# Side-chain swaps in a nanobody against a peptidase A2 domain protein

The target was a peptidase A2 domain-containing protein from the TACK group.

Target sequence: MGLVYVDAVVKHGDKSVPVKLLVDSGAVYTVLRRDVWEYLGLKPMQEMEFVLADGTVIRRWVSEAVIELRGYGERHTPVVLGETEDENLLGTVTLEIFGLVLDPFRRELRPARMLMK

Starting nanobody, numbered sequentially rather than by an antibody scheme: EVQLVESGGGVVQPGRSLRLSCAASGFTFSDHPMHWVRQAPGKGLEWIGNIFVGGDSEYNPSLKSLVTISRDDSTNTLYLQMNSLRAEDTAIYYCAKGFLTRLDDPSEFYGHYWGKGTLVTVSS

Folding the sequences together gives this model.
């Protein structure tokens, strides 16, 4: 029952950071560790409210970065600017941008089925 | 052009405290998170902790009760306070400019600029 991580590269300007992102189907936005986004020089663009499972409301800054997933290219995606002790997470918005879902049996990402009808 | 110079190392007895310093130049120190890393004889690098812009810190969970990191942006100086030293704390201690990509895996530290290190020997 291990956690599922994927290898990625987060990019901004001419800087790149290799990361492992924990795939988290419960997270809406991808979250970047503070070391990562401070190194990349990401700047806050919009503060947003997030409601935790226990009903607690938190506020976090959101920015935008380019994320490369091995084998799936790179896409612009919104990212939450993590605070102290936050970890790198791959959220559902980024998965949707790539057209990917988590395969829980193979513990890997795969293309979403394109049968919309 | 980026320079990091550690100082304050030496021989200390077990149980004592020691404060290391790192003088930084060649970049805007106050705009960057900074890190301490150590290497014991015959061992790999061990990330100790960081300090963010604004002064918050993260620590290697195995060391967090023993160390405190601080910074003085007016003098471009990074500090490492170490307490209750043991022989296993014998290492070369490095100041570094870089990033840690996973707090739950301290081996994921990526240093772009390193000091020369300062040797701390803990022995009776």
């Amino acid at each position: 029952m291990g956690l599922v991580y994927v290898d990625a590269v987060v990019k901004h300007g001419d800087k790149s950071v290799p990361v492992k992102l924990l795939v988290d189907s419960g997270a809406v936005y991808t979250v970047l560790r503070r070391d990562v986004w401070e190194y990349l020089g990401l700047k806050p663009m919009q503060e947003m409210e997030f409601v935790l499972a226990d009903g607690t409301v938190i506020r976090r800054w959101v920015s935008e970065a380019v994320i490369e997933l091995r084998g799936y290219g790179e896409r612009h995606t919104p990212v939450v600017l993590g605070e102290t002790e936050d970890e790198n997470l791959l959220g559902t918005v980024t998965l949707e941008i790539f057209g990917l879902v988590l395969d829980p049996f193979r513990r890997e990402l795969r293309p979403a089925r394109m049968l919309m009808k | 052009e980026v320079q990091l110079v550690e100082s304050g190392g030496g021989v200390v007895q077990p149980g004592r405290s020691l404060r290391l310093s790192c003088a930084a130049s060649g970049f805007t120190f106050s705009d960057h998170p900074m890190h301490w890393v150590r290497q014991a004889p015959g061992k790999g690098l061990e990330w100790i902790g960081n300090i963010f812009v604004g002064g918050d810190s993260e620590y290697n969970p195995s060391l967090k009760s023993l160390v405190t990191i601080s910074r003085d942006d007016s003098t471009n100086t990074l500090y490492l306070q170490m307490n209750s030293l043991r022989a296993e704390d014998t290492a070369i201690y490095y100041c570094a400019k870089g990033f840690l990509t996973r707090l739950d895996d301290p081996s994921e530290f990526y240093g772009h600029y390193w000091g020369k290190g300062t040797l701390v020997t803990v022995s009776s």

All structures and binding outcomes here were computed by a model, and none was measured.

## His112Asp

The binder's His112, in CDR3, lay against the target's Tyr39 and hydrogen-bonded to it. Swapping it for aspartate was predicted to stabilize the complex, and this mutant became the running best. Asp112 kept both interactions, so the gain may reflect how well a carboxylate accepts a hydrogen bond from a tyrosine hydroxyl.

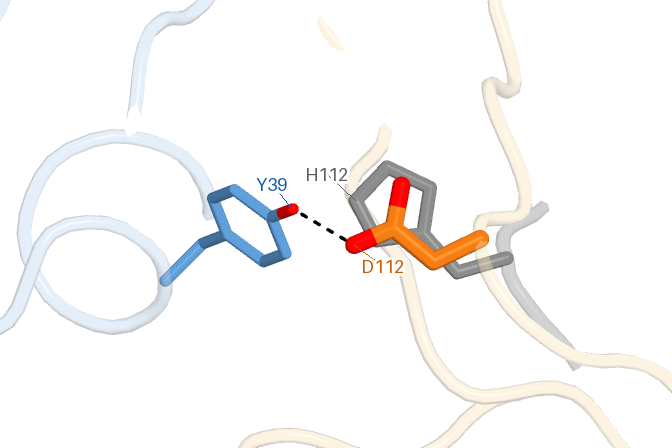
His112Asp beside the target's Tyr39, with the old side chain in gray, the new one in orange and the target in blue. The close-ups each come from a single predicted structure, whose polar contacts are dashed; a bond that most other predictions lack is treated as absent in the text.

## Val53Ile

In CDR2, Val53 rested on the target's Glu38, while its backbone hydrogen-bonded to that residue and to Arg34 in the same helix. Predicted binding improved with isoleucine, and the swap was carried forward. Those contacts persisted, and the binder's Pro33 now also met the target's Tyr39. The extra carbon probably made for a snugger fit along the helix.

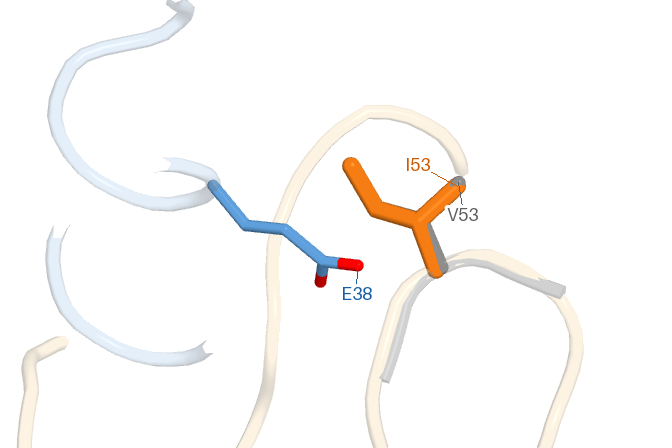
Val53Ile next to the target's Glu38.

## Phe52Tyr/Leu100Ile

The binder's Phe52 nestled among the target's Arg34, Asp35, Glu38 and Thr84. Leu100, in CDR3, touched the target's Arg33 and made backbone hydrogen bonds to Arg33 and Asp35.

Together, the swaps reduced predicted binding and were dropped. Tyr52 gained a hydrogen bond to the target's Arg33 but lost Thr84, which the binder's Glu58 now touched. Ile100 kept the backbone bonds but no longer leaned on Arg33. Lost packing at either position may have outweighed the gains.

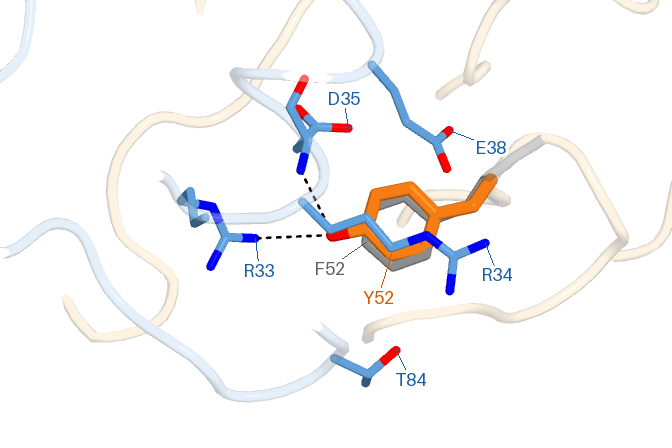
Phe52Tyr among the target's Arg33, Arg34, Asp35, Glu38 and Thr84.

## Pro33Phe

Pro33, in the binder's CDR1, sat against the target's Glu38 and Tyr39. Phenylalanine here was predicted to destabilize the complex severely, so proline stayed. The mutant could not be placed reliably on the target. A plausible reading is that the large ring needed more room than the helix left it.

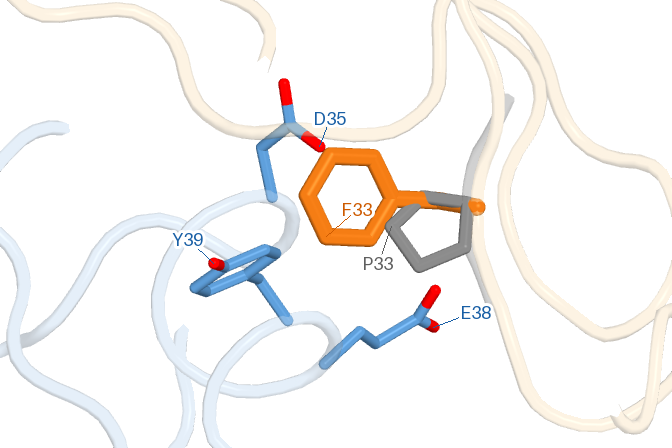
Pro33Phe overlaid on the earlier pose, near the target's Asp35, Glu38 and Tyr39.

## Ile53Asn/Thr101Tyr

This mutant changed the binder's Ile53, which contacted the target's Arg34 and Glu38, and its Thr101, which touched the target's Val19 and bonded through its backbone to Asn88. Predicted binding fell sharply, and neither swap was kept. No trustworthy bound structure emerged. Lost nonpolar surface at 53, added bulk at 101 or both could have been responsible.

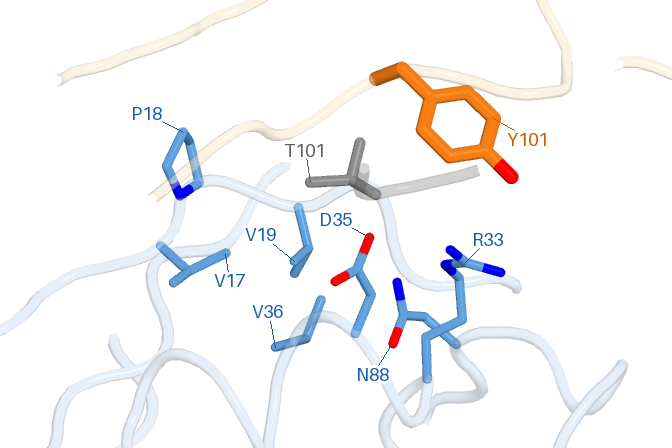
Thr101Tyr overlaid on the earlier pose, with target residues including Val19, Arg33 and Asn88.

## Glu108Val

Glu108, in CDR3, had no lasting contact with the target. Replacing it with valine reduced predicted binding, leaving the running best as it was. Valine made no lasting contact either, so the contacts do not explain this result.

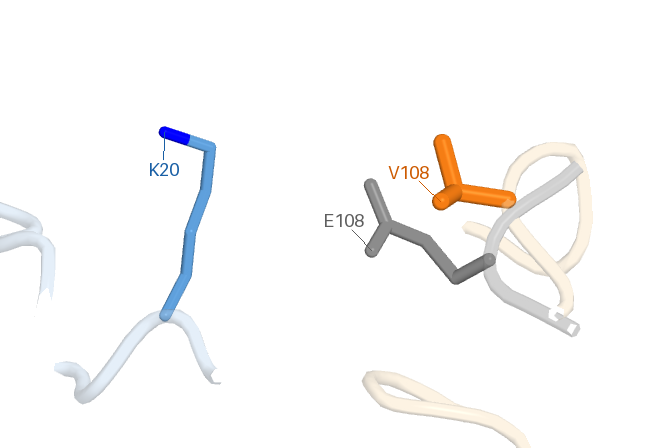
Glu108Val with the target's Lys20.

## Thr101His

Here the binder's Thr101, which contacted the target's Val19 and Asn88, was changed alone. Histidine was predicted to destabilize the complex greatly and was discarded. The binding mode became uncertain, but the loss could be assigned to this position. Small, branched threonine may fit a space that cannot take a ring.

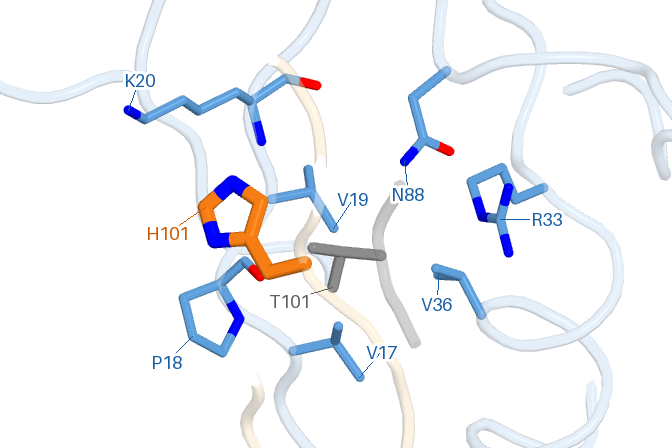
Thr101His amid target residues including Val17, Pro18, Val19 and Asn88.

## Glu58Asn/Thr101Leu

The binder's Glu58 formed a salt bridge with the target's Arg33, close to the like charge of Asp35. It became asparagine, while Thr101, beside the target's Val19 and Asn88, became leucine.

Predicted binding was much reduced, and the running best stood. There was no dependable structure to inspect. Giving up the salt bridge may have cost more than easing the repulsion gained, or leucine may have been too large for position 101.

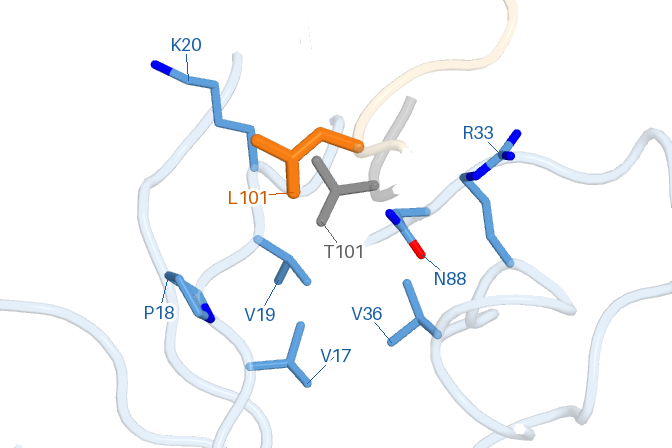
Thr101Leu with nearby target residues, including Val19, Val36 and Asn88.

## Pro33Thr/Ser57Glu

On the binder, Pro33 lay against the target's Glu38 and Tyr39, while Ser57 only grazed the target's Thr84. The paired swaps brought a large drop in predicted binding and were set aside.

Thr33 touched the target's Asp35 and hydrogen-bonded to Glu38, but no longer reached Tyr39. Among other shifts, the binder's His35 traded its hydrogen bond with the target's Asp35 for simple contact, and Ile53 lost its backbone bond to the target's Glu38. Either swap may have unsettled the fit along the helix.

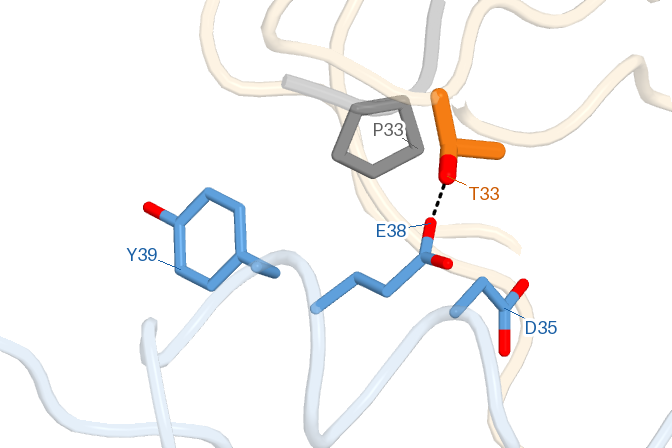
Pro33Thr facing the target's Asp35, Glu38 and Tyr39.

## Phe99Tyr/Arg102Thr

In CDR3, Phe99 contacted the target's Val17, Pro18, Asp35 and Tyr39, whereas Arg102 merely brushed the target's Tyr5, Arg33 and Glu87. This pair of swaps was predicted to stabilize the complex, and both joined the running best.

Tyr99 stayed against the target's Val17 and Tyr39, and Thr102 hydrogen-bonded to the target's Glu87. A short side chain making a defined bond may have served better than a long, flexible one, although the effects of the two swaps were not separated.

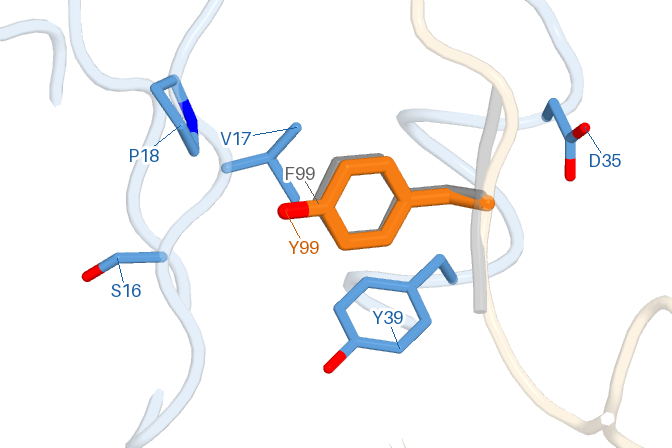
Phe99Tyr with the target's Ser16, Val17, Pro18, Asp35 and Tyr39.

## Pro33Glu/His35Tyr

Both CDR1 residues faced the target's helix: Pro33 touched its Glu38 and Tyr39, and His35 hydrogen-bonded to its Asp35. The swaps cut predicted binding steeply and were not retained. No bound arrangement was convincing. Glutamate would bring negative charge to an acidic surface, and tyrosine might be too long to reproduce histidine's bond.

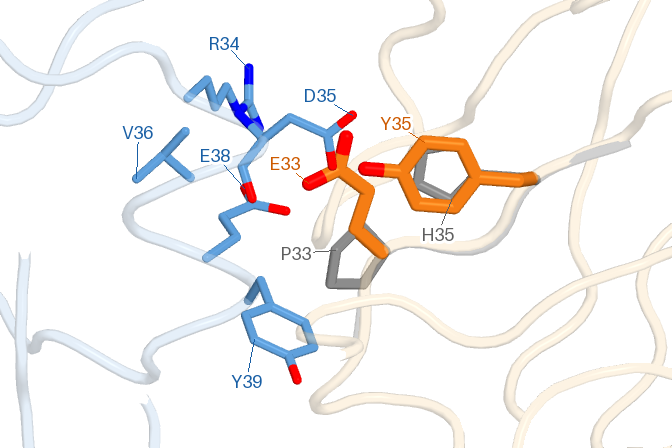
Pro33Glu/His35Tyr overlaid on the earlier pose, with target residues including Asp35, Glu38 and Tyr39.

## Ser57Val

Ser57, in CDR2, made only glancing contact with the target's Thr84. With valine, predicted binding was far weaker, so serine remained. Val57 had no persistent partner, and the binder's Pro33, Asn50 and Leu103 lost their respective interactions with the target's Tyr39, Asp35 and Glu87. Such scattered losses suggest that serine helps set the shape of CDR2 and thus the seating of the whole binder.

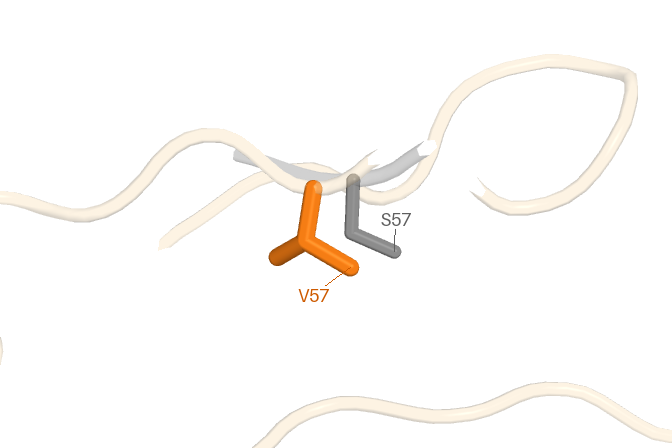
Ser57Val, with no target residue near enough to be drawn.

## Asn50Arg/Thr102Ile

The binder's Asn50 and Thr102 hydrogen-bonded to the target's Asp35 and Glu87, respectively. Changing both was predicted to destabilize the complex heavily, and the running best held. The mutant's position on the target was unresolved. Isoleucine has no hydroxyl to offer, and arginine, despite its complementary charge, may have been too long for the site.

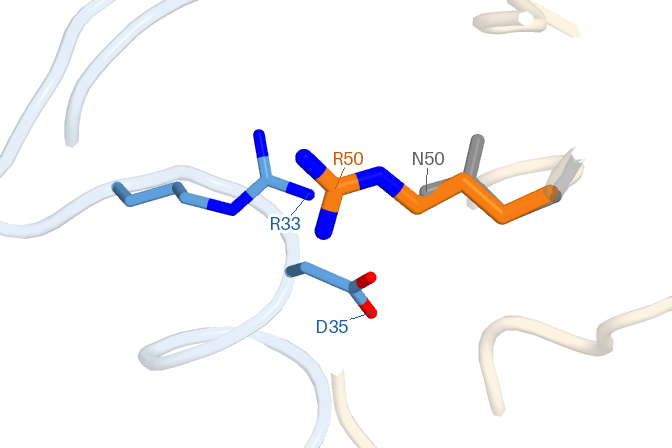
Asn50Arg overlaid on the earlier pose, beside the target's Arg33 and Asp35.

## Tyr99Phe/Thr102Ser

The binder's Tyr99 rested on the target's Val17 and Tyr39, and Thr102 bonded to the target's Glu87. Removing a hydroxyl from the first and a methyl from the second reduced predicted binding, so neither swap went forward.

Phe99 regained contact with the target's Pro18 and Asp35, but Ser102 only skimmed the target's Arg33 and Glu87. Threonine's methyl may help aim its hydroxyl, though the change at 99 could also have contributed.

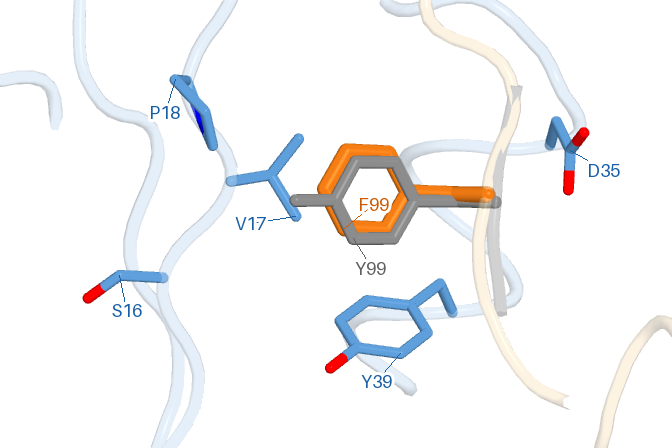
Tyr99Phe with the target's Ser16, Val17, Pro18, Asp35 and Tyr39.

## Asp112Gly

The binder's Asp112 touched and hydrogen-bonded to the target's Tyr39. A large loss of predicted binding followed the swap to glycine, and aspartate was kept. The complex could not be modelled with confidence. Glycine leaves no side chain to meet the tyrosine and may also have loosened CDR3.

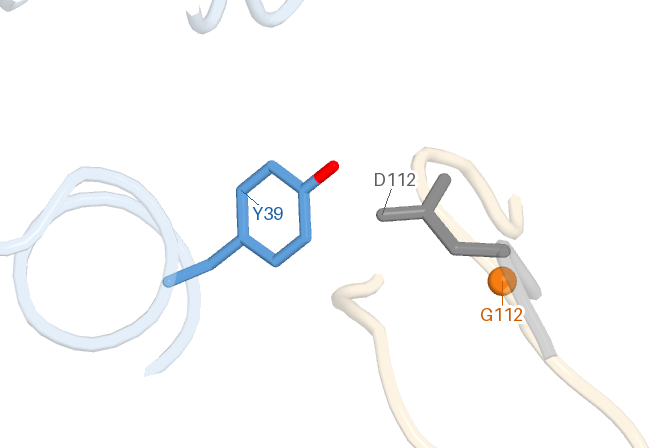
Asp112Gly overlaid on the earlier pose, near the target's Tyr39.

## Phe52Tyr

This time the binder's Phe52, seated among the target's Arg34, Asp35, Glu38 and Thr84, was swapped alone. Tyrosine was predicted to destabilize the complex strongly and was rejected.

No reliable pose resulted, but the added hydroxyl may be hard to accommodate in this closely packed site. The loss had been milder with Phe52Tyr/Leu100Ile on an earlier running best, so its size probably depends on the surrounding sequence.

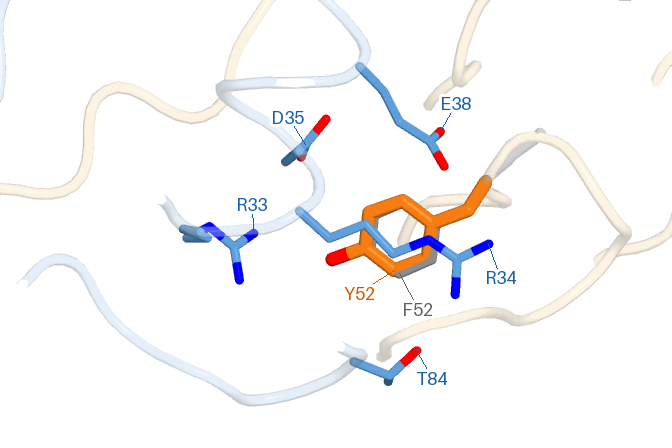
Phe52Tyr overlaid on the earlier pose, among the target's Arg33, Arg34, Asp35, Glu38 and Thr84.

## Ile53Tyr/Thr101Tyr

Tyrosine replaced both the binder's Ile53, which contacted the target's Arg34 and Glu38, and its Thr101, whose backbone bonded to the target's Asn88. Predicted binding dropped a long way, and the running best was unchanged.

Tyr53 kept only the backbone bond to the target's Arg34. Tyr101 reached the target's Pro18 and Val19, but its backbone bonded to Arg33 instead of Asn88. The binder's Phe52 also lost the target's Thr84. One or both rings probably pushed the loops out of position.

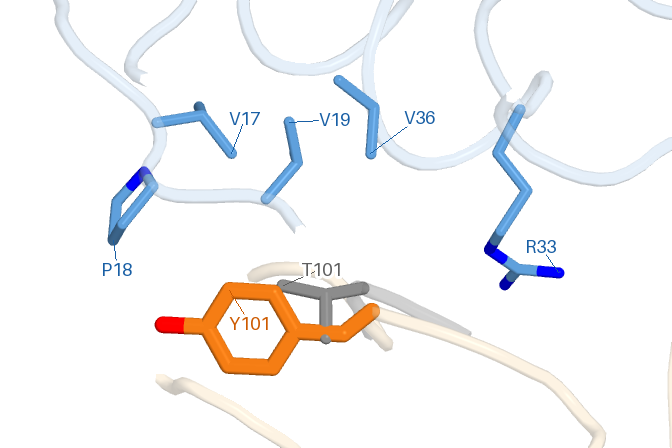
Thr101Tyr with the target's Val17, Pro18, Val19, Arg33 and Val36.

## Tyr99Ile

The binder's Tyr99 lay against the target's Val17 and Tyr39. Isoleucine greatly reduced predicted binding and was not adopted.

Ile99 kept those partners and added the target's Asp35 and Val36, while the binder's Tyr110 reached the target's Val17 and Pro18. However, the binder's Asn50 and Leu103 lost their hydrogen bonds to the target's Asp35 and Glu87. A flat ring at 99 may seat CDR3 in a way that preserves those bonds.

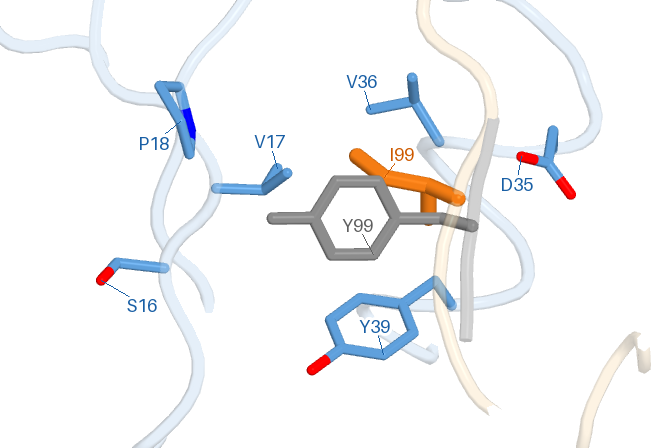
Tyr99Ile with target residues including Val17, Asp35, Val36 and Tyr39.

## His112Asp/Val53Ile/Phe99Tyr/Arg102Thr

The best design overall carried these four swaps. Its predicted binding was much improved over the start, and its interface was modelled with moderate confidence.

Final sequence: EVQLVESGGGVVQPGRSLRLSCAASGFTFSDHPMHWVRQAPGKGLEWIGNIFIGGDSEYNPSLKSLVTISRDDSTNTLYLQMNSLRAEDTAIYYCAKGYLTTLDDPSEFYGDYWGKGTLVTVSS

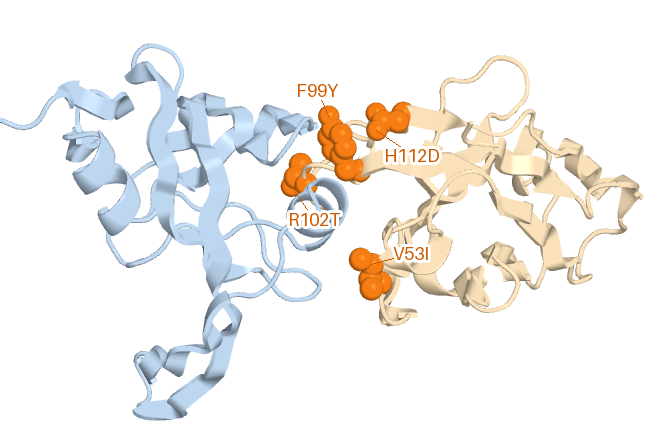
The whole final complex, with the target in pale blue, the binder in pale orange and the side chains that differ from the start as orange spheres.

## What this target wants from a binder

The predictions favor a close fit along the target's helix from Arg34 to Tyr39. On the binder, that means compact proline at 33, phenylalanine at 52 and isoleucine at 53. An aromatic ring at 99 spans the target's Val17 and Tyr39, and tyrosine there did best in combination with Thr102.

Around this packing, they favor matched polar partners. The binder's His35 and Asn50 bond to the target's Asp35, its Asp112 to the target's Tyr39, and its Thr102 to the target's Glu87. Acidic Asp56 and Glu58 in CDR2 pair with the target's Arg34 and Arg33, although Asp56 was never varied. The CDR3 backbone adds hydrogen bonds at 100, 101 and 103, so loop shape probably matters as well.

The predictions argue against larger residues at binder position 101, a bulky ring at 33, tyrosine at 52, isoleucine at 99 and glycine at 112. They also favor keeping Ser57 and Glu108, where swaps reduced predicted binding even though these residues had little or no contact with the target.